The target is GDP-mannose pyrophosphatase from an unclassified Planctomycetota bacterium.

Target sequence: MKVIIKDLKREYDGFFKVDKAVLQHEKFDGSMSREIDRLNLDRGNTVAVILYNKTNNSVVLVKQFRYPAYVDDGPGWLIECVAGIKDNGEVSVARKEVMEETSYKIDKLKYLTRFYPSPGGCSERISIYLAYVEAEVKTKKEKYFGTGNEDIQVIEITLARAFEMIKSGEICDGKTIIGLFHLRDELEKR

Starting minibinder sequence: MTKEELRALSPKQKKAFAKYLYQRLDDIYEIVYRGRRYGTLSEEEIDALDEIAHELFKIIDVLEE

Predicted starting complex, target first:
């Protein structure tokens, strides 16, 4: 199906970027739409990693403050898988973010999924990978200190507990929920 | 290349080669993504690509020791 971009303009250029397109697209009846305006929030793309400890049947997650999750009496602090913004590539970002946030070194990845978290307004795609971690490789524990304004707590919980927390809403981050269900599917293949 | 040959590279050569290998890993995972999306790869073929990616990780680990 055809799309014609008539104009593209950056309307806001800060940490987040907002673009406005003037476009026409083919409709399902084969006709072309009128010229329409569409906004895109361009915040780049995310790489996320589900860290699975096979020895303990557990996942390593992080807890941190998210201002958008605080808005309108939201919980603010979310439990999430490790993630970072893709800037040069996915694998190098995945290794960097896992090391910086949890002190785990990952030495292989398995691709799980890629999706649009909010395509109604945002072009972001999230890629989720699986990495295995082992107890004897882990050297730093418990409390991850913040550097500067960062404040990240490392949490290791059993897979069963993680699914209880999804059910209760204690885990309510979308990429983490999707990643945990994909992990369960991967483990059932074995 | 052997692990000894990798370790003998200069720091600049190690960094350049690691960067090249990270790019190849990104390419492999893009192939996996497209293979699933368009139904052009079986799960066995995807598992084989994951094993190749694991071999590249091993080389990067030596370069970044």
């Amino acid at each position: 199906m055809k799309v014609i971009i008539k104009d593209l303009k950056r309307e806001y250029d800060g940490f987040f970027k907002v673009d406005k397109a003037v476009l026409q697209h083919e409709k399902f009846d084969g006709s072309m739409s009128r010229e329409i305006d569409r906004l895109n929030l361009d915040r780049g793309n995310t790489v996320a990693v589900i860290l699975y400890n096979k020895t303990n049947n557990s996942v390593v997650l992080v807890k941190q403050f998210r201002y958008p999750a605080y808005v309108d009496d939201g919980p603010g602090w979310l439990i999430e898988c490790v993630a970072g913004i893709k800037d040069n590539g996915e694998v190098s970002v995945a290794r960097k973010e896992v090391m910086e946030e949890t002190s785990y070194k990952i030495d292989k990845l398995k691709y799980l999924t890629r999706f649009y978290p909010s395509p109604g307004g945002c072009s972001e795609r999230i890629s989720i990978y699986l990495a295995y971690v082992e107890a004897e490789v882990k050297t730093k524990k418990e409390k991850y200190f913040g550097t500067g304004n960062e404040d990240i707590q490392v949490i290791e919980i059993t897979l069963a507990r993680a699914f209880e927390m999804i059910k209760s809403g204690e885990i309510c981050d979308g990429k983490t929920i999707i990643g945990l269900f994909h992990l369960r599917d991967e483990l059932e293949k074995r | 290349m052997t692990k000894e040959e990798l370790r003998a590279l200069s720091p600049k050569q190690k960094k350049a080669f690691a960067k090249y290998l990270y790019q190849r890993l990104d390419d492999i995972y893009e192939i996996v993504y497209r293979g699933r999306r368009y139904g052009t790869l079986s799960e066995e073929e995807i598992d084989a690509l994951d094993e190749i990616a694991h071999e590249l990780f091993k080389i990067i680990d030596v370069l970044e020791e």

All structures and binding effects here are computed predictions, not measurements.

## Step 1

Describe how the binder's L25M, Y29D, Y33D variant binds the target compared with the starting design, the initial reference.

Result: It is predicted to bind far more weakly, with no reliable pose. In the reference, binder Leu25 and Tyr29 rest on target Val91, and Tyr29 and Tyr33 on target Tyr111. Replacing both rings with short, charged aspartates plausibly strips away this packing.

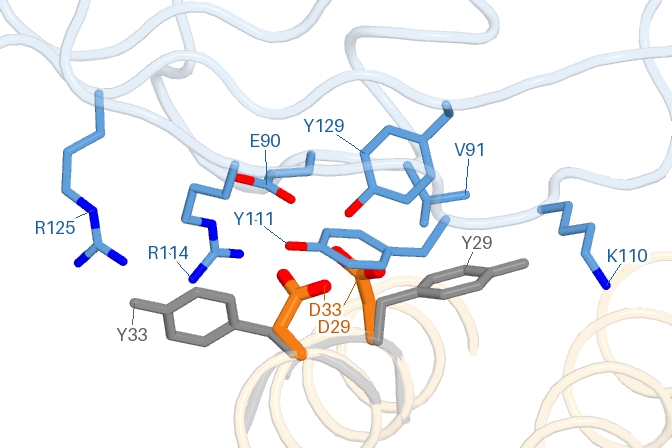
Y29D and Y33D laid onto the reference pose near target Val91, Tyr111 and Arg114, with old side chains gray, new ones orange and target residues blue. Throughout, dashed lines are the polar contacts of just the one model drawn; the text goes by what most predictions agree on, which may be fewer bonds.

## Step 2

True or false: Y33R, H54L and F57I would together cost the binder some of its binding.

Result: True, binding is predicted to fall, and the reference stands. Binder Arg33 and Leu54 keep their predecessors' packing partners, though Arg33 brings positive charge near target Arg114. On the third helix, Phe57 covers target Val91, Arg95 and Asp107 through Leu109, whereas Ile57 only grazes that area, which may explain the loss.

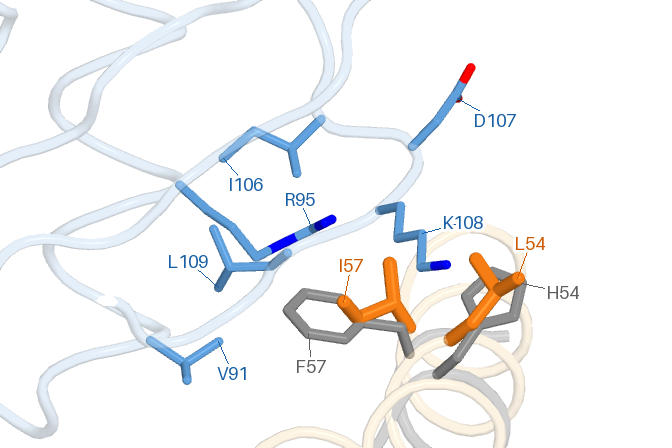
F57I and H54L beside target Val91, Arg95, Asp107 and Lys108.

## Step 3

What happens to binding when the binder carries Y29L, V32F and H54Q?

Result: Predicted binding deteriorates sharply, and no dependable complex emerges. Leucine cannot reproduce binder Tyr29's hydrogen bond to the target's Leu109 backbone, and phenylalanine may crowd target Tyr111 where Val32 fits. Neither effect can be separated from H54Q.

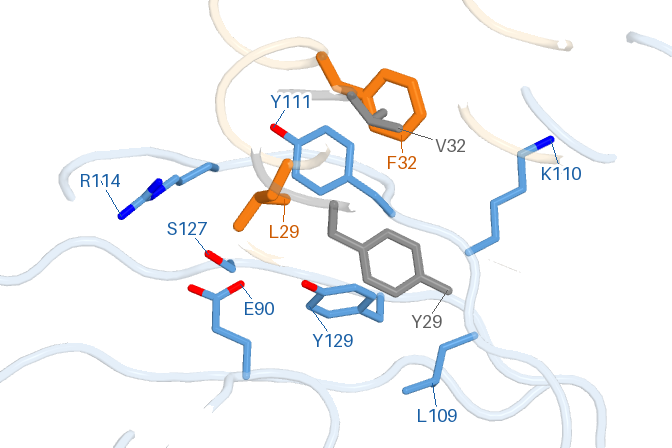
Y29L and V32F near target Leu109, Tyr111 and Tyr129.

## Step 4

Do Y33R and R36I confer improved recognition of the target?

Result: Yes, predicted recognition improves, and this variant becomes the reference. Binder Arg36, on the second helix, hydrogen-bonds to the target's Leu112 backbone but sits near the like-charged Lys189. Ile36 gives up that bond and packs on target Tyr111, plausibly trading repulsion for nonpolar contact. Binder Arg33 still lies against target Tyr111 and Arg114. Neither substitution is tested alone.

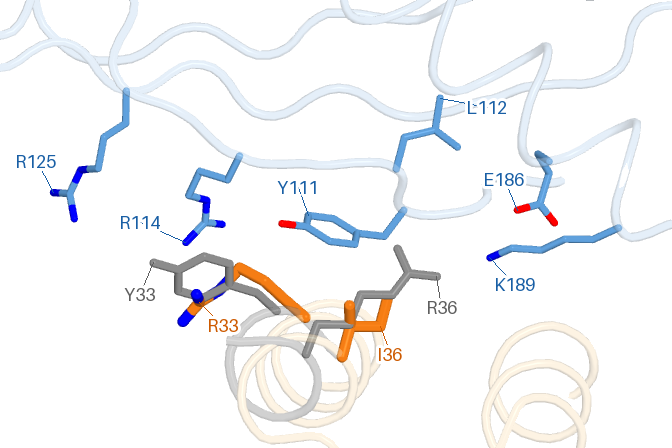
Y33R and R36I among target Tyr111, Leu112, Arg114 and Lys189.

## Step 5

Would the F57L, E64K variant be preferred over the reference for engaging the target?

Result: No, the reference is predicted to bind better. Of binder Phe57's broad footprint, Leu57 retains only target Arg95. Binder Glu64 merely brushes that arginine, and Lys64 makes no lasting contact. Reduced packing and a less suitable charge could both contribute.

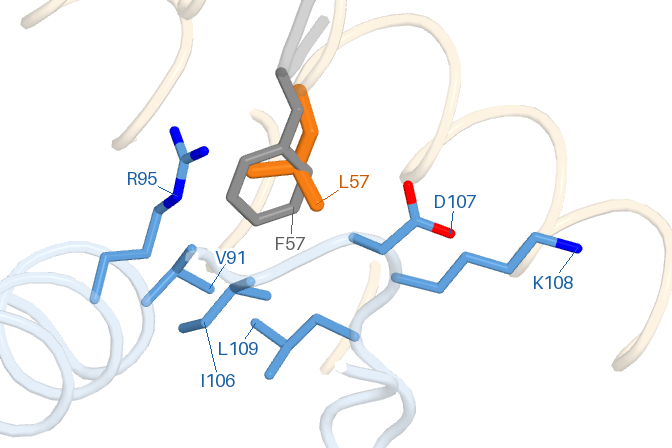
F57L facing target Val91, Arg95 and Leu109.

## Step 6

Predict the consequence of V32A and R33Q for target engagement.

Result: Much weaker engagement is expected, with no trustworthy pose. Binder Val32 and Arg33 both lean on target Tyr111. Shortening them probably uncovers that ring, a cost that removing the like charge beside target Arg114 does not appear to repay.

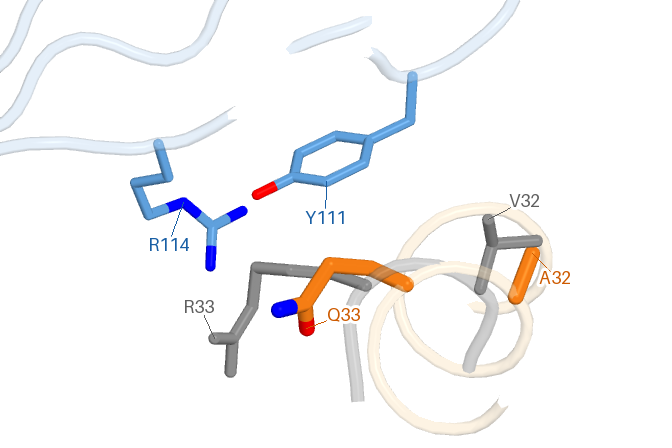
R33Q and V32A next to target Tyr111 and Arg114.

## Step 7

Describe how the F17Y, D50E, F57I variant binds the target compared with the reference.

Result: It is predicted to bind more tightly and becomes the reference. Binder Glu50, on the third helix, keeps Asp50's salt bridge to target Lys110, and its longer side chain also packs against that lysine and hydrogen-bonds to the Tyr111 backbone. Binder Asp47 and Glu51 gain salt bridges to target Lys110 and Lys108.

These additions may outweigh the shrinking contact at binder position 57, where isoleucine packs only on target Asp107. Position 17 stays off the interface.

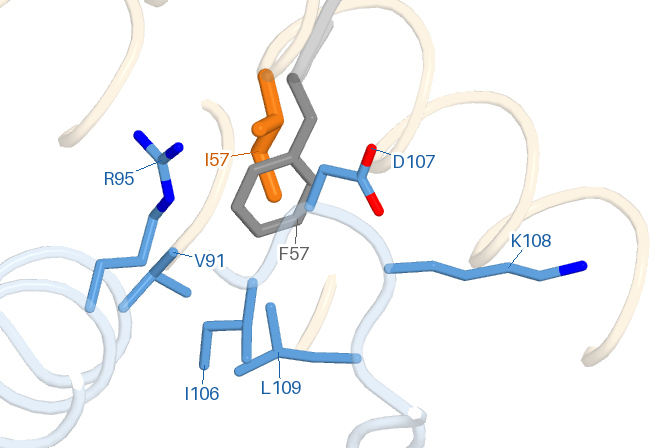
F57I near target Val91, Arg95 and Asp107.

## Step 8

True or false: Y29V, R33M and E50A would together cost the binder some of its binding.

Result: True, a large loss is predicted, and the binder cannot be placed with confidence. Valine and alanine cannot make the hydrogen bonds that binder Tyr29 and Glu50 form with the target backbone, and alanine cannot pair with target Lys110. These are likely costs, while Met33's share is unknown.

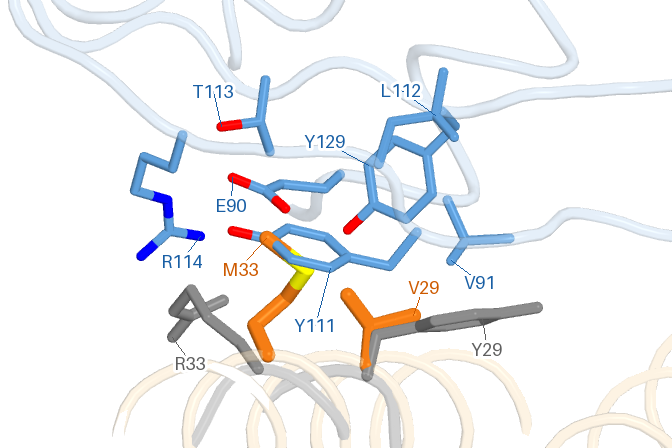
R33M and Y29V laid onto the reference pose near target Val91, Tyr111 and Arg114.

## Step 9

What happens to binding when the binder carries I36Y and I60W?

Result: Predicted binding deteriorates greatly. Binder Tyr36 packs on target Tyr111 as Ile36 does, and Trp60 loses only a faint touch on target Arg95, so local contacts explain little. Elsewhere, binder Tyr22 and Asp26 lose contacts with target Val91, and Tyr22 loses its hydrogen bond to Arg95. The bulkier rings may shift how the binder sits.

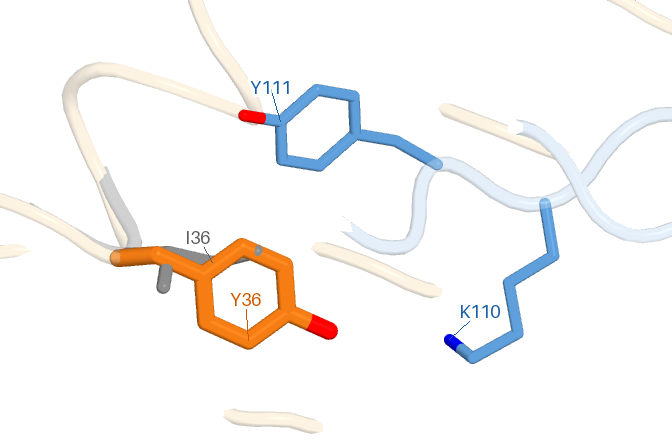
I36Y beside target Lys110 and Tyr111.

## Step 10

Do L25A and H54L confer improved recognition of the target?

Result: Yes, recognition is predicted to improve, and both substitutions join the reference. Binder Ala25 still touches target Val91, and Leu54 packs on target Asp107 and Lys108 as His54 does. Binder Ile57 now reaches Val91 too. The smaller alanine may let the helices settle closer, but the largely unchanged contacts leave the cause uncertain.

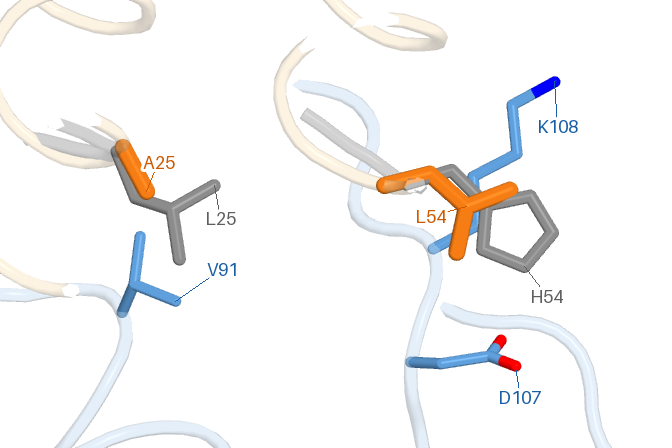
H54L and L25A with target Val91, Asp107 and Lys108.

## Step 11

Would the Y22E, E50R, L54F variant be preferred over the reference?

Result: No, the reference is predicted to bind far better, and the variant finds no convincing pose. Glutamate removes the binder's Tyr22 ring from target Val91 and Ser92, while Arg50 would face target Lys110 with a like charge. Either could be damaging, as could the added bulk of Phe54.

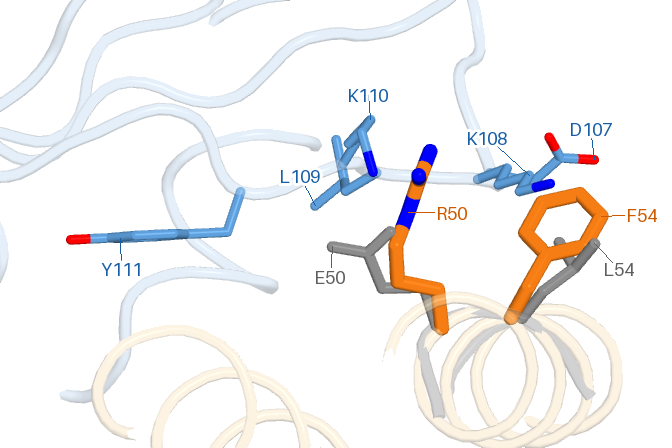
E50R and L54F laid onto the reference pose along target Asp107, Lys108 and Lys110.

## Step 12

Predict the consequence of Y22Q, E50Y and I60A for target engagement.

Result: Engagement is expected to be much weaker. Binder Gln22 only skims target Ser92, losing Tyr22's packing on Val91 and hydrogen bond to Arg95. Binder Tyr50 keeps the packing on target Lys110 and the bond to the Tyr111 backbone, but cannot form the salt bridge. Ala60 gives up little, so the first two substitutions are the likelier causes.

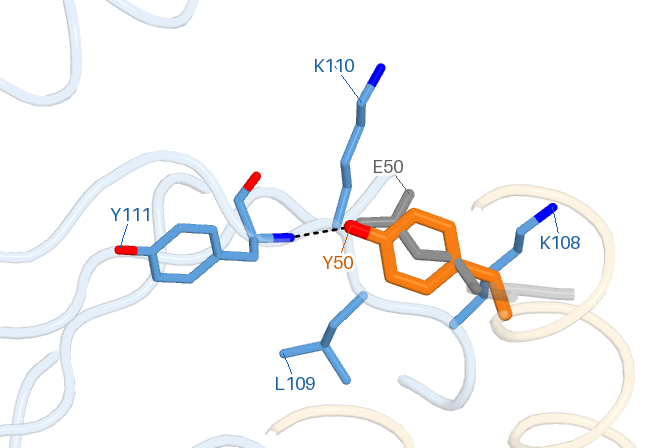
E50Y against target Lys110 and Tyr111.

## Step 13

Describe how the V32A, R33Q variant of the current reference binds the target compared with that reference.

Result: It is predicted to bind more weakly, though less drastically than in step 6. Binder Ala32 no longer reaches target Tyr111, and Gln33 keeps that contact but loses Arg114. This supports the inference that packing here is worth preserving, even with two positive charges close together.

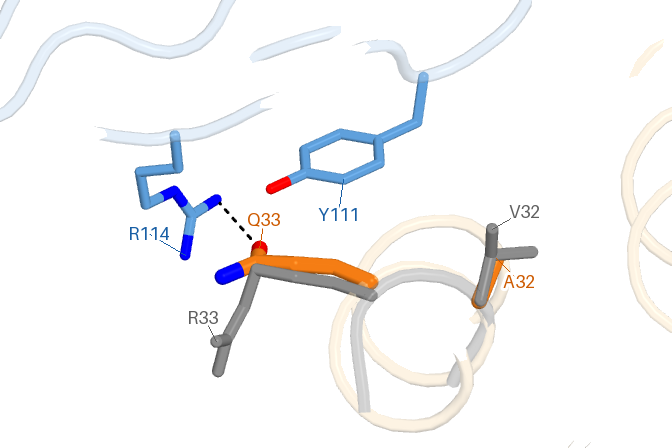
R33Q and V32A alongside target Tyr111 and Arg114.

## Step 14

True or false: Y29F and I57V would together cost the binder some of its binding.

Result: True, predicted binding falls. Binder Phe29 keeps the ring contacts and adds target Lys110 and Tyr111, but without a hydroxyl it loses the hydrogen bond to the Leu109 backbone. Binder Val57 makes only glancing contacts, and salt bridges to target Lys105 and Lys108 disappear. The hydroxyl may matter, although this pair does not isolate it.

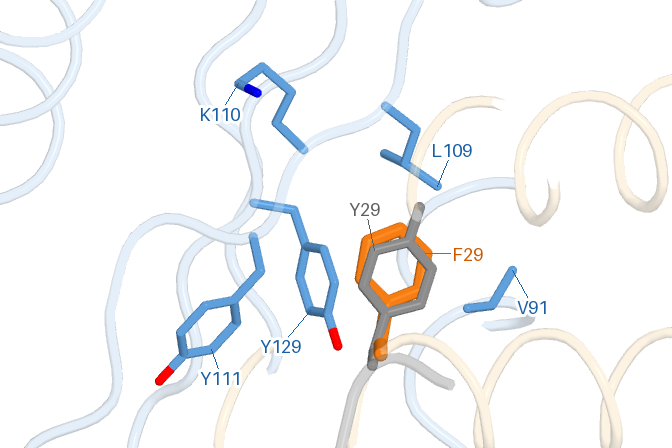
Y29F amid target Val91, Leu109, Tyr111 and Tyr129.

## Step 15

What happens to binding when the binder carries Y22W and D26M?

Result: Binding is predicted to deteriorate greatly, and the pose changes. In the reference, binder Asp26 hydrogen-bonds to the backbone of target Glu90 and Val91, with Tyr22 packed nearby. Methionine cannot replace those bonds, which may release this anchor. Both new side chains land on target Tyr111 instead.

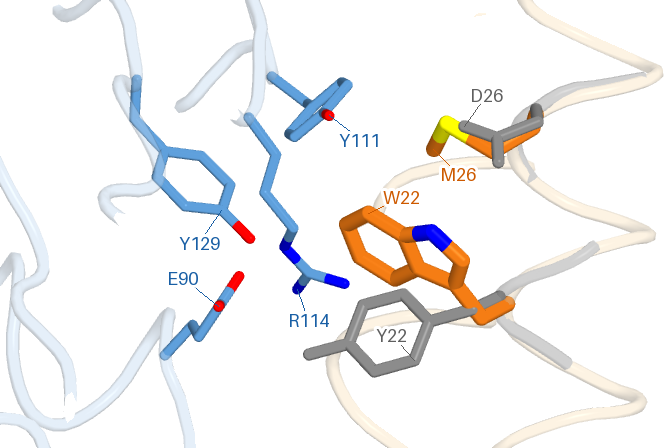
Y22W and D26M near target Tyr111 and Arg114, with the reference binder laid onto the variant's pose.

## The final design

The best design is the step 10 variant, predicted to bind far better than the start. It carries F17Y, L25A, Y33R, R36I, D50E, H54L and F57I.

Final sequence: MTKEELRALSPKQKKAYAKYLYQRADDIYEIVRRGIRYGTLSEEEIDALEEIALELIKIIDVLEE

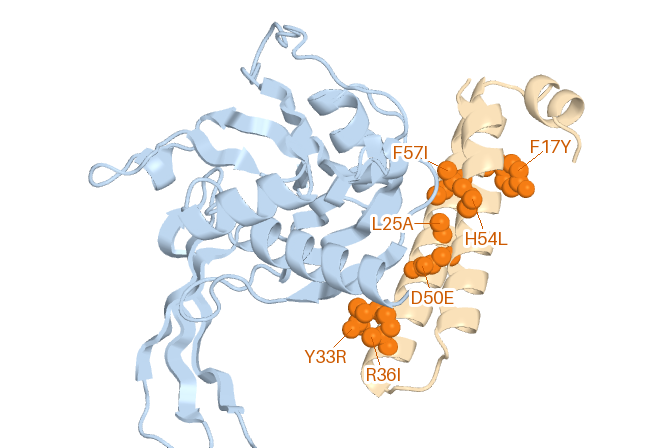
The final complex, with the target pale blue, the binder pale orange and the side chains that differ from the start as orange spheres.

## What this target wants

The predictions favor a second helix that keeps Tyr22, Asp26 and Tyr29 around target Val91, combining ring packing with hydrogen bonds to Arg95 and the target backbone. Alanine is enough at binder position 25. Target Tyr111 is best covered by branched nonpolar residues at positions 32 and 36 and a long side chain at 33.

On the third helix, the predictions favor acidic residues facing the target's positive charges, notably Glu50 at target Lys110, supported by binder Glu43, Asp47, Glu51 and Asp61. Nonpolar Leu54 and Ile57 complete the packing, though both also appear in a weaker variant.

The changes to avoid are replacing binder Tyr22, Asp26 or Tyr29, removing the negative charge at 50, trimming 32 and 33 together, and putting large rings at both 36 and 60. Because every substitution is tested alongside others, these preferences for individual positions remain inferences.